Client: The target is a DUF1289 domain-containing protein from Pseudomonadota.

Target sequence: MTKKPDCTSAMQSLITEVRSDFPFNVPEANICGISCVGCPKKLLEIVDTELCDWESKLNNDVVPKLGEISQLGKLCKNVRRGLKRNGLVE

Starting minibinder: SPLRYPYGFGFLVRHFADEDTVALYERGADEIGDFSSDDPDVIIEIVRRAAKRGIEVTEEQVRAIVELAARTGLRRDLARLRRELLAIARAQ

Consultant: All structures and binding effects here are predictions, not measurements, and may be mistaken.

Client: What happens with Y7F and L68V in the binder?

Consultant: The variant ranks worse than the start. Binder loop residue Tyr7 lies against target Leu14, Val18, Cys76 and Lys77 and hydrogen-bonds to Asp21, while binder Leu68, in helix 4, grazes target Leu66. Phenylalanine lacks the bonding hydroxyl, a plausible cost, but there is no reliable pose to confirm it.

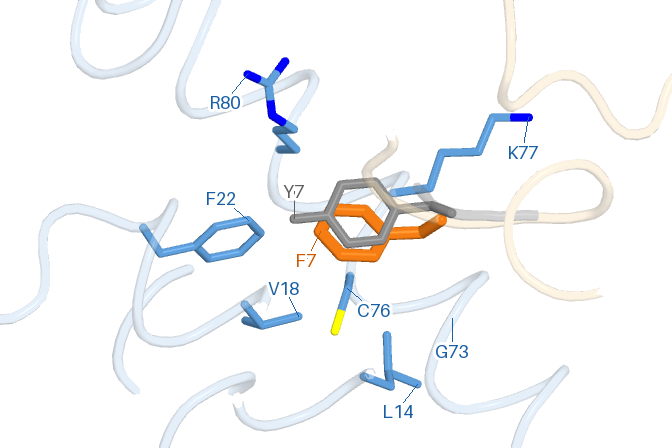
Y7F amid target Leu14, Val18, Cys76 and Lys77, with the old side chain gray, the new one orange and target residues blue. These views use one predicted model apiece and draw its polar contacts as dashes; the text follows the consensus of the predictions, so the two can differ.

Client: How about H15W with F16N?

Consultant: That is a far poorer predicted binder, with no dependable placement. In binder helix 1, Phe16 rests on target Cys7, Ala10 and Leu66, whereas His15 only skims the surface. Small, polar asparagine probably covers that nonpolar patch badly, though tryptophan's bulk may also interfere.

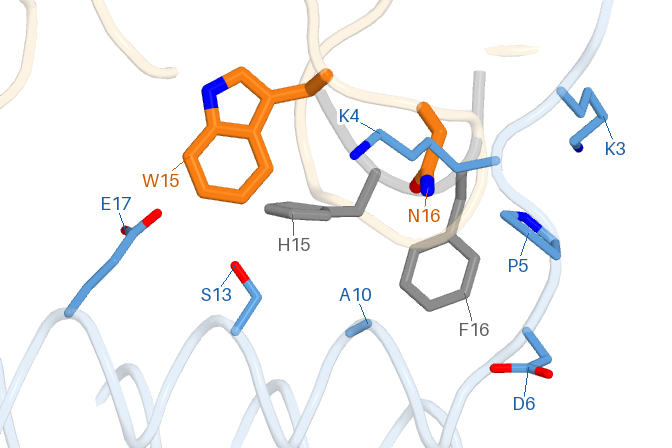
H15W and F16N overlaid on the earlier pose, near target Lys4, Pro5, Ala10 and Ser13.

Client: And Y5E alone?

Consultant: It ranks worse. Binder loop residue Tyr5 leans on target Asp21 and Arg80, hydrogen-bonding to the latter. Glutamate keeps no lasting contact, perhaps because nearby target acids offset any attraction to the arginine.

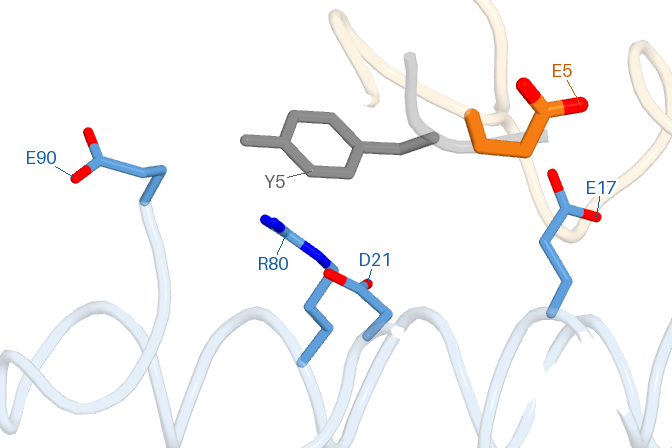
Y5E with target Glu17, Asp21, Arg80 and Glu90.

Client: What do A17S and R71E do?

Consultant: They make a poorer predicted binder. Binder Ala17, in a loop, brushes target Lys4, and binder Arg71, in helix 4, lies against target Leu66. The variant's pose is uncertain, and those contacts don't reveal which substitution matters.

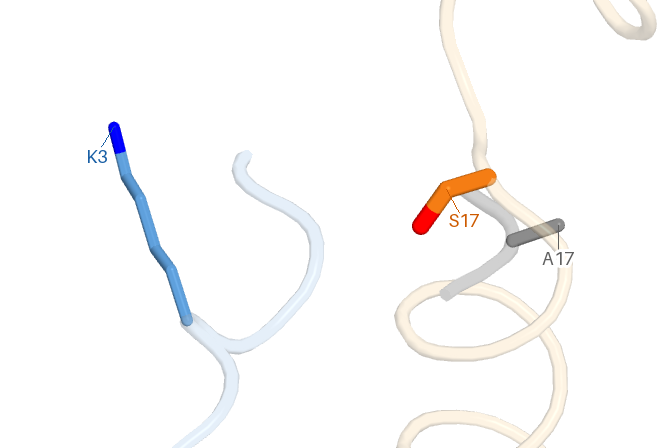
A17S beside target Lys3.

Client: What about Y7Q with F11S?

Consultant: This ranks far worse. Binder Phe11, in helix 1, covers target Leu14 and Ile69, adjoining the patch under binder Tyr7. Exchanging both rings for smaller polar groups probably removes much of the hydrophobic burial, and no convincing complex emerges.

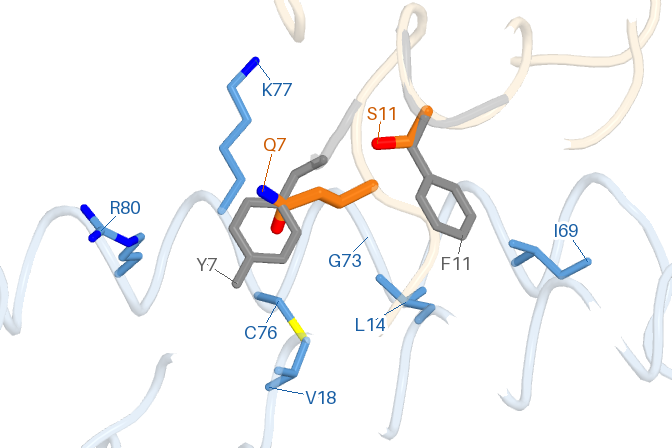
Y7Q and F11S overlaid on the earlier pose, with target Leu14, Val18, Ile69 and Cys76.

Client: How does F35N fare?

Consultant: It is a better predicted binder and becomes the running best. Neither side chain at this binder loop position holds a steady target contact, so the contacts don't explain the gain. Elsewhere, binder Tyr5 shifts from target Arg80 to Glu17, which binder Pro6 stops touching.

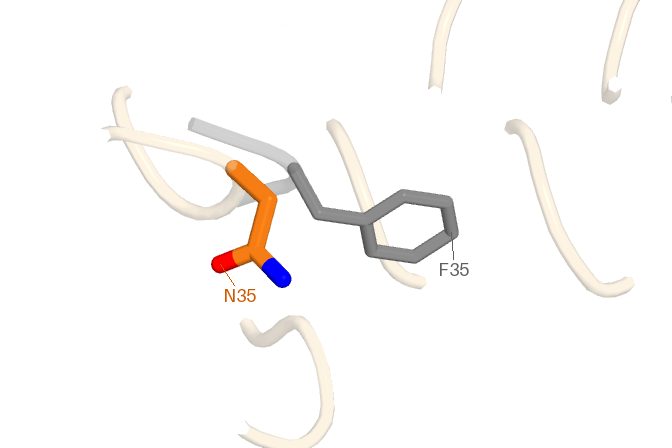
F35N, with no target residue close enough to draw.

Client: With Asn35 in place, what about Y7F and E19D?

Consultant: The pair ranks worse than the running best. Binder Phe7 keeps the tyrosine's packing partners but loses the hydrogen bond to target Asp21. In helix 2, binder Asp19 trades a glancing contact with target Lys4 for a salt bridge to Lys3. Both variants containing Y7F fall behind, suggesting that the hydroxyl matters, although neither isolates it.

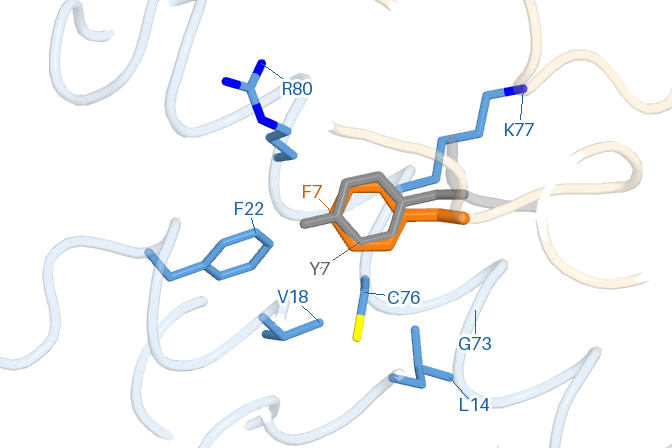
Y7F among target Leu14, Val18, Phe22, Gly73 and Cys76.

Client: And R4H together with Y7Q?

Consultant: A far poorer predicted binder results, without a trustworthy pose. Binder loop residue Arg4 sits against target Arg80, so histidine might ease charge repulsion. Any such relief seems outweighed, probably because glutamine cannot fill the space of the binder's Tyr7 ring.

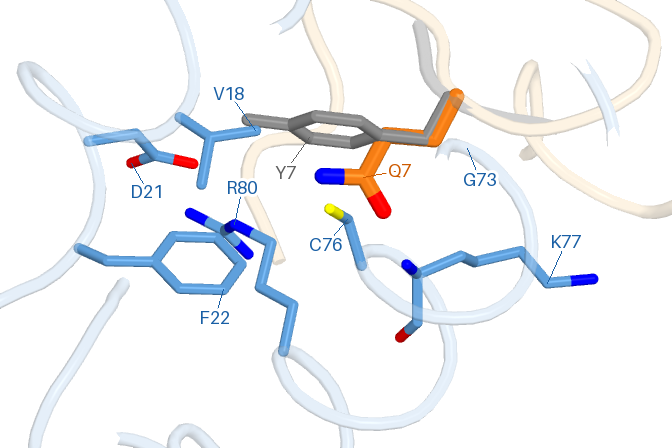
Y7Q overlaid on the earlier pose, near target Val18, Asp21, Phe22 and Cys76.

Client: What comes of Y5D and R71Q?

Consultant: They rank worse. In the running best, binder Tyr5 hydrogen-bonds to target Ser13 and rests on Glu17, and aspartate does neither. Binder Gln71 still meets target Leu66, which makes position 5 the likelier cause.

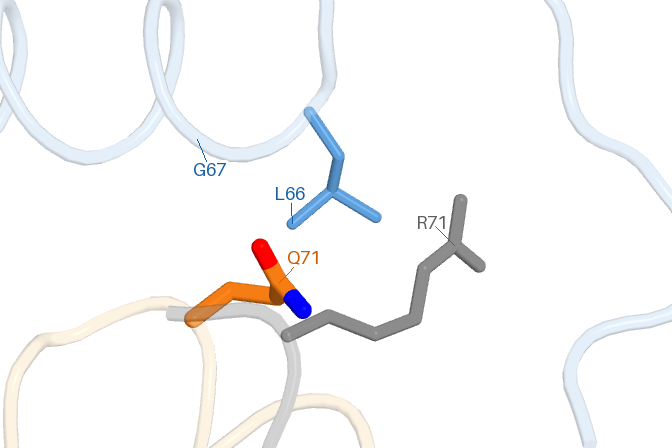
R71Q beside target Leu66 and Gly67.

Client: How about F11I with L68I?

Consultant: That variant ranks far worse and cannot be placed reliably. Binder Phe11 spans target Ala10, Leu14 and Ile69, while binder Leu68 hardly reaches the target. Both replacements remain hydrophobic, so shape may be the issue: branched isoleucine lacks the ring's reach and flat face.

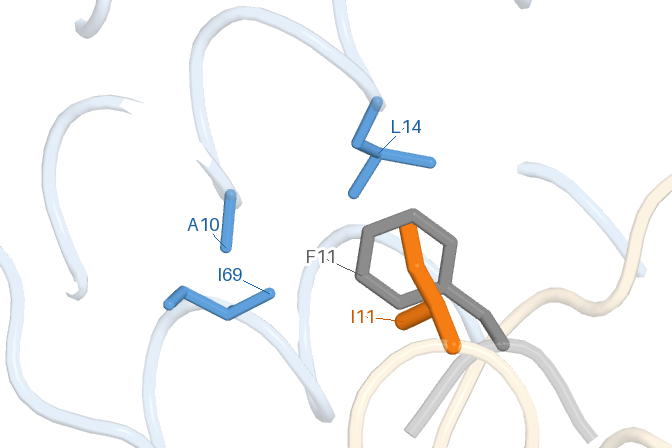
F11I with target Ala10, Leu14 and Ile69.

Client: What about H15M and F16P?

Consultant: Together they give a far poorer predicted binder, with an unresolved pose. Binder His15 makes only faint contacts, but replacing Phe16 takes the ring off target Cys7, Ala10 and Leu66. Proline also lacks a backbone amide hydrogen and may distort helix 1.

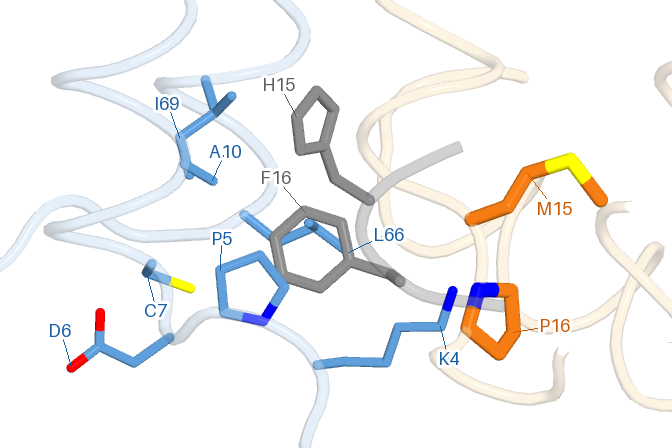
H15M and F16P overlaid on the earlier pose, near target Pro5, Cys7, Ala10 and Leu66.

Client: What does Y5D do by itself?

Consultant: It ranks worse. Binder Asp5 touches target Lys77 instead of Ser13 and Glu17, and binder Asp38 loses its salt bridge to that lysine. An acid may be unwelcome near target Glu17 and Asp21, as Y5E also suggests.

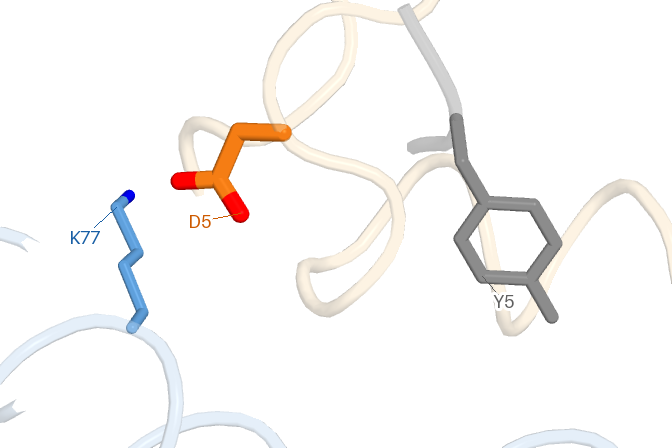
Y5D near target Lys77, with the old binder overlaid on the new pose.

Client: And the opposite charge, Y5K?

Consultant: Lysine also makes a poorer predicted binder. It gives up the tyrosine's contacts and lands near the like-charged target Arg80. With both acidic and basic target residues nearby, this position may suit neither charge.

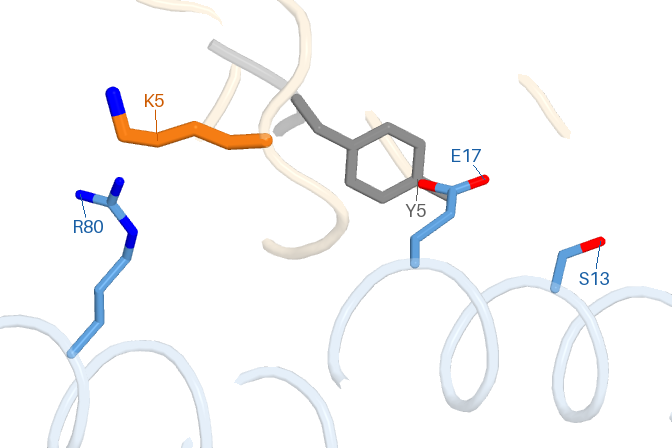
Y5K with target Ser13, Glu17 and Arg80.

Client: How do F11Y and R71L compare with the running best?

Consultant: They rank far worse, leaving no credible pose. Tyrosine adds a hydroxyl where binder Phe11 meets nonpolar target Ala10, Leu14 and Ile69, and burying it without a partner could be costly. Replacing binder Arg71 against target Leu66 may contribute too.

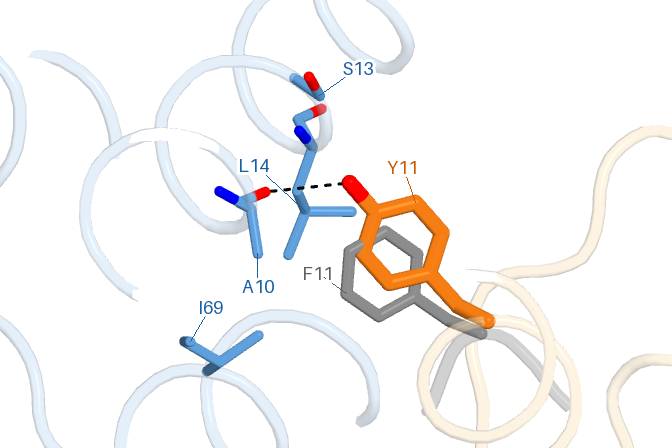
F11Y among target Ala10, Ser13, Leu14 and Ile69.

Client: And F16Y with R71L?

Consultant: This too is a far poorer predicted binder, of uncertain placement. The target patch of Cys7, Ala10 and Leu66 under binder Phe16 may not accommodate a hydroxyl. However, this variant shares R71L with the previous one, so neither tyrosine can be blamed alone.

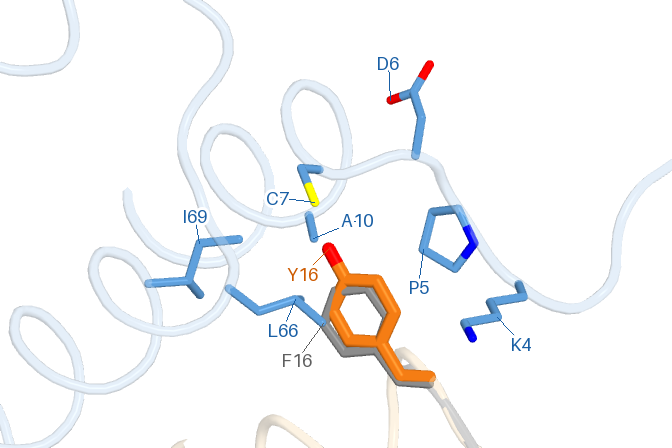
F16Y near target Pro5, Cys7, Ala10 and Leu66.

Client: What happens with Y5A and R71E?

Consultant: The variant ranks better, and both substitutions join the running best. Binder Ala5 loses the hydrogen bond to target Ser13 but still touches Glu17. Binder Glu71 keeps the contact with target Leu66, and binder Arg4 gains one with target Glu90. A small neutral residue may suit the mixed charges around position 5, but the credit cannot be divided.

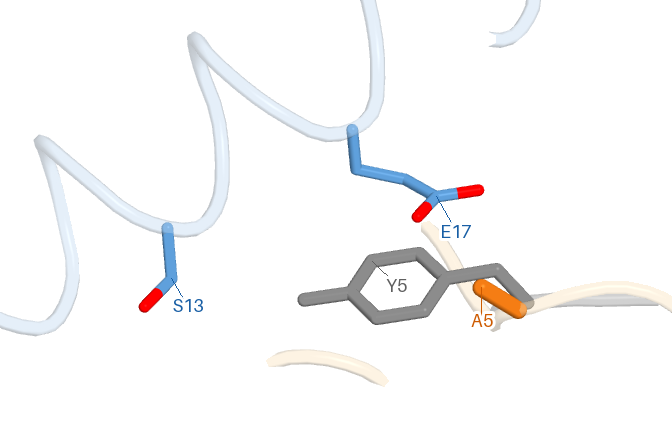
Y5A beside target Ser13 and Glu17.

Client: From there, what does S36P do?

Consultant: It ranks worse. Binder loop residue Ser36 only brushes target Lys77 in the running best, whereas proline makes a backbone hydrogen bond to it. Other contacts appear too, so the contacts don't account for the decline.

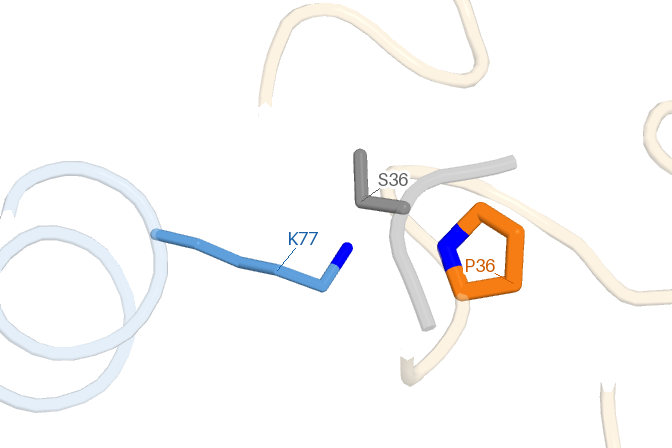
S36P beside target Lys77.

Client: How about A5D with D39N?

Consultant: That is a poorer predicted binder. Binder Asp5 leaves target Glu17 and scarcely reaches Lys77, while binder Phe11 loses target Ile69. Binder loop position 39 has no stable target contact either way. The result fits the apparent cost of charge at position 5.

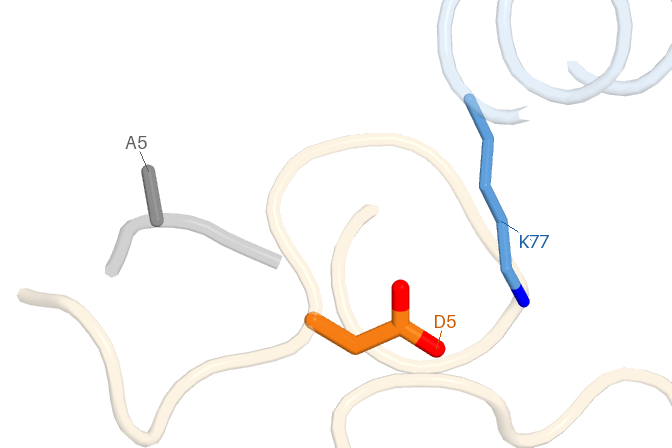
A5D near target Lys77, with the old binder overlaid on the new pose.

Client: And P6N combined with S36P?

Consultant: This pair ranks better and is carried forward. Binder Asn6 reaches target Lys77, where Pro6 has no lasting contact, and the backbone of binder Pro36 hydrogen-bonds to the same lysine. Binder Arg4 also no longer sits near the like charge of target Arg80. Since S36P alone ranks worse, P6N makes the difference in this setting, perhaps by freeing its loop to adjust. Whether it helps without Pro36 is unknown.

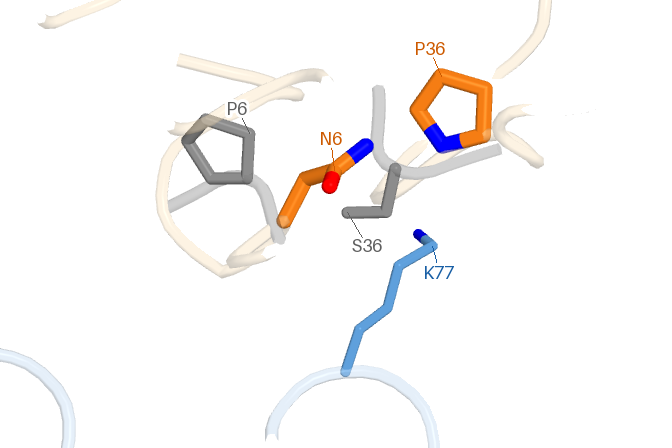
P6N and S36P around target Lys77, with the old binder overlaid on the new pose.

Client: Which design is best overall?

Consultant: That last variant, carrying Y5A, P6N, F35N, S36P and R71E. It is a far better predicted binder than the start, and its interface is modelled with confidence.

Final sequence: SPLRANYGFGFLVRHFADEDTVALYERGADEIGDNPSDDPDVIIEIVRRAAKRGIEVTEEQVRAIVELAAETGLRRDLARLRRELLAIARAQ

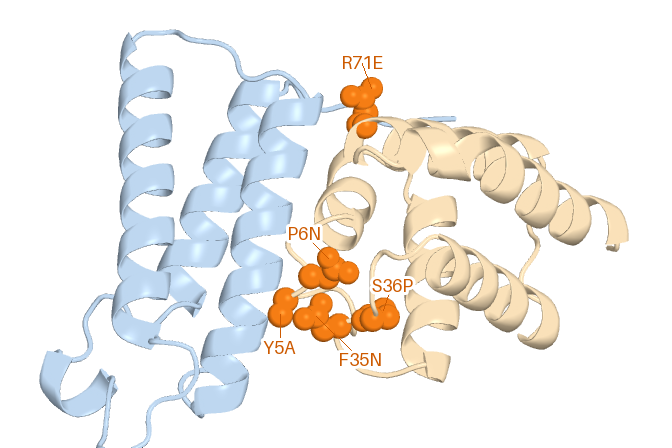
The whole final complex, with the target pale blue, the binder pale orange and side chains that differ from the start as orange spheres.

Client: So what does this target want from a binder?

Consultant: The predictions favor an aromatic core. Binder Tyr7 lays its ring against target Leu14, Val18, Phe22 and Cys76 and offers its hydroxyl to Asp21. Binder Phe11 covers target Ala10, Leu14 and Ile69, and binder Phe16 covers target Pro5, Cys7, Ala10 and Leu66. Every variant altering these rings ranks worse or far worse, though each carries a second substitution.

Around that core, the favored design supplies polar partners. Binder Arg14 and His15 engage target Glu17, while binder Asn6, Asn35, Pro36 and Asp38 gather around target Lys77. It also has a small neutral alanine at binder position 5, and binder Glu71 against target Leu66.

The predictions argue against either charge at binder position 5, Pro36 without Asn6 and, more tentatively, Leu71. Above all, they favor keeping the hydroxyl on Tyr7 and avoiding smaller, branched or more polar replacements for Phe11 and Phe16.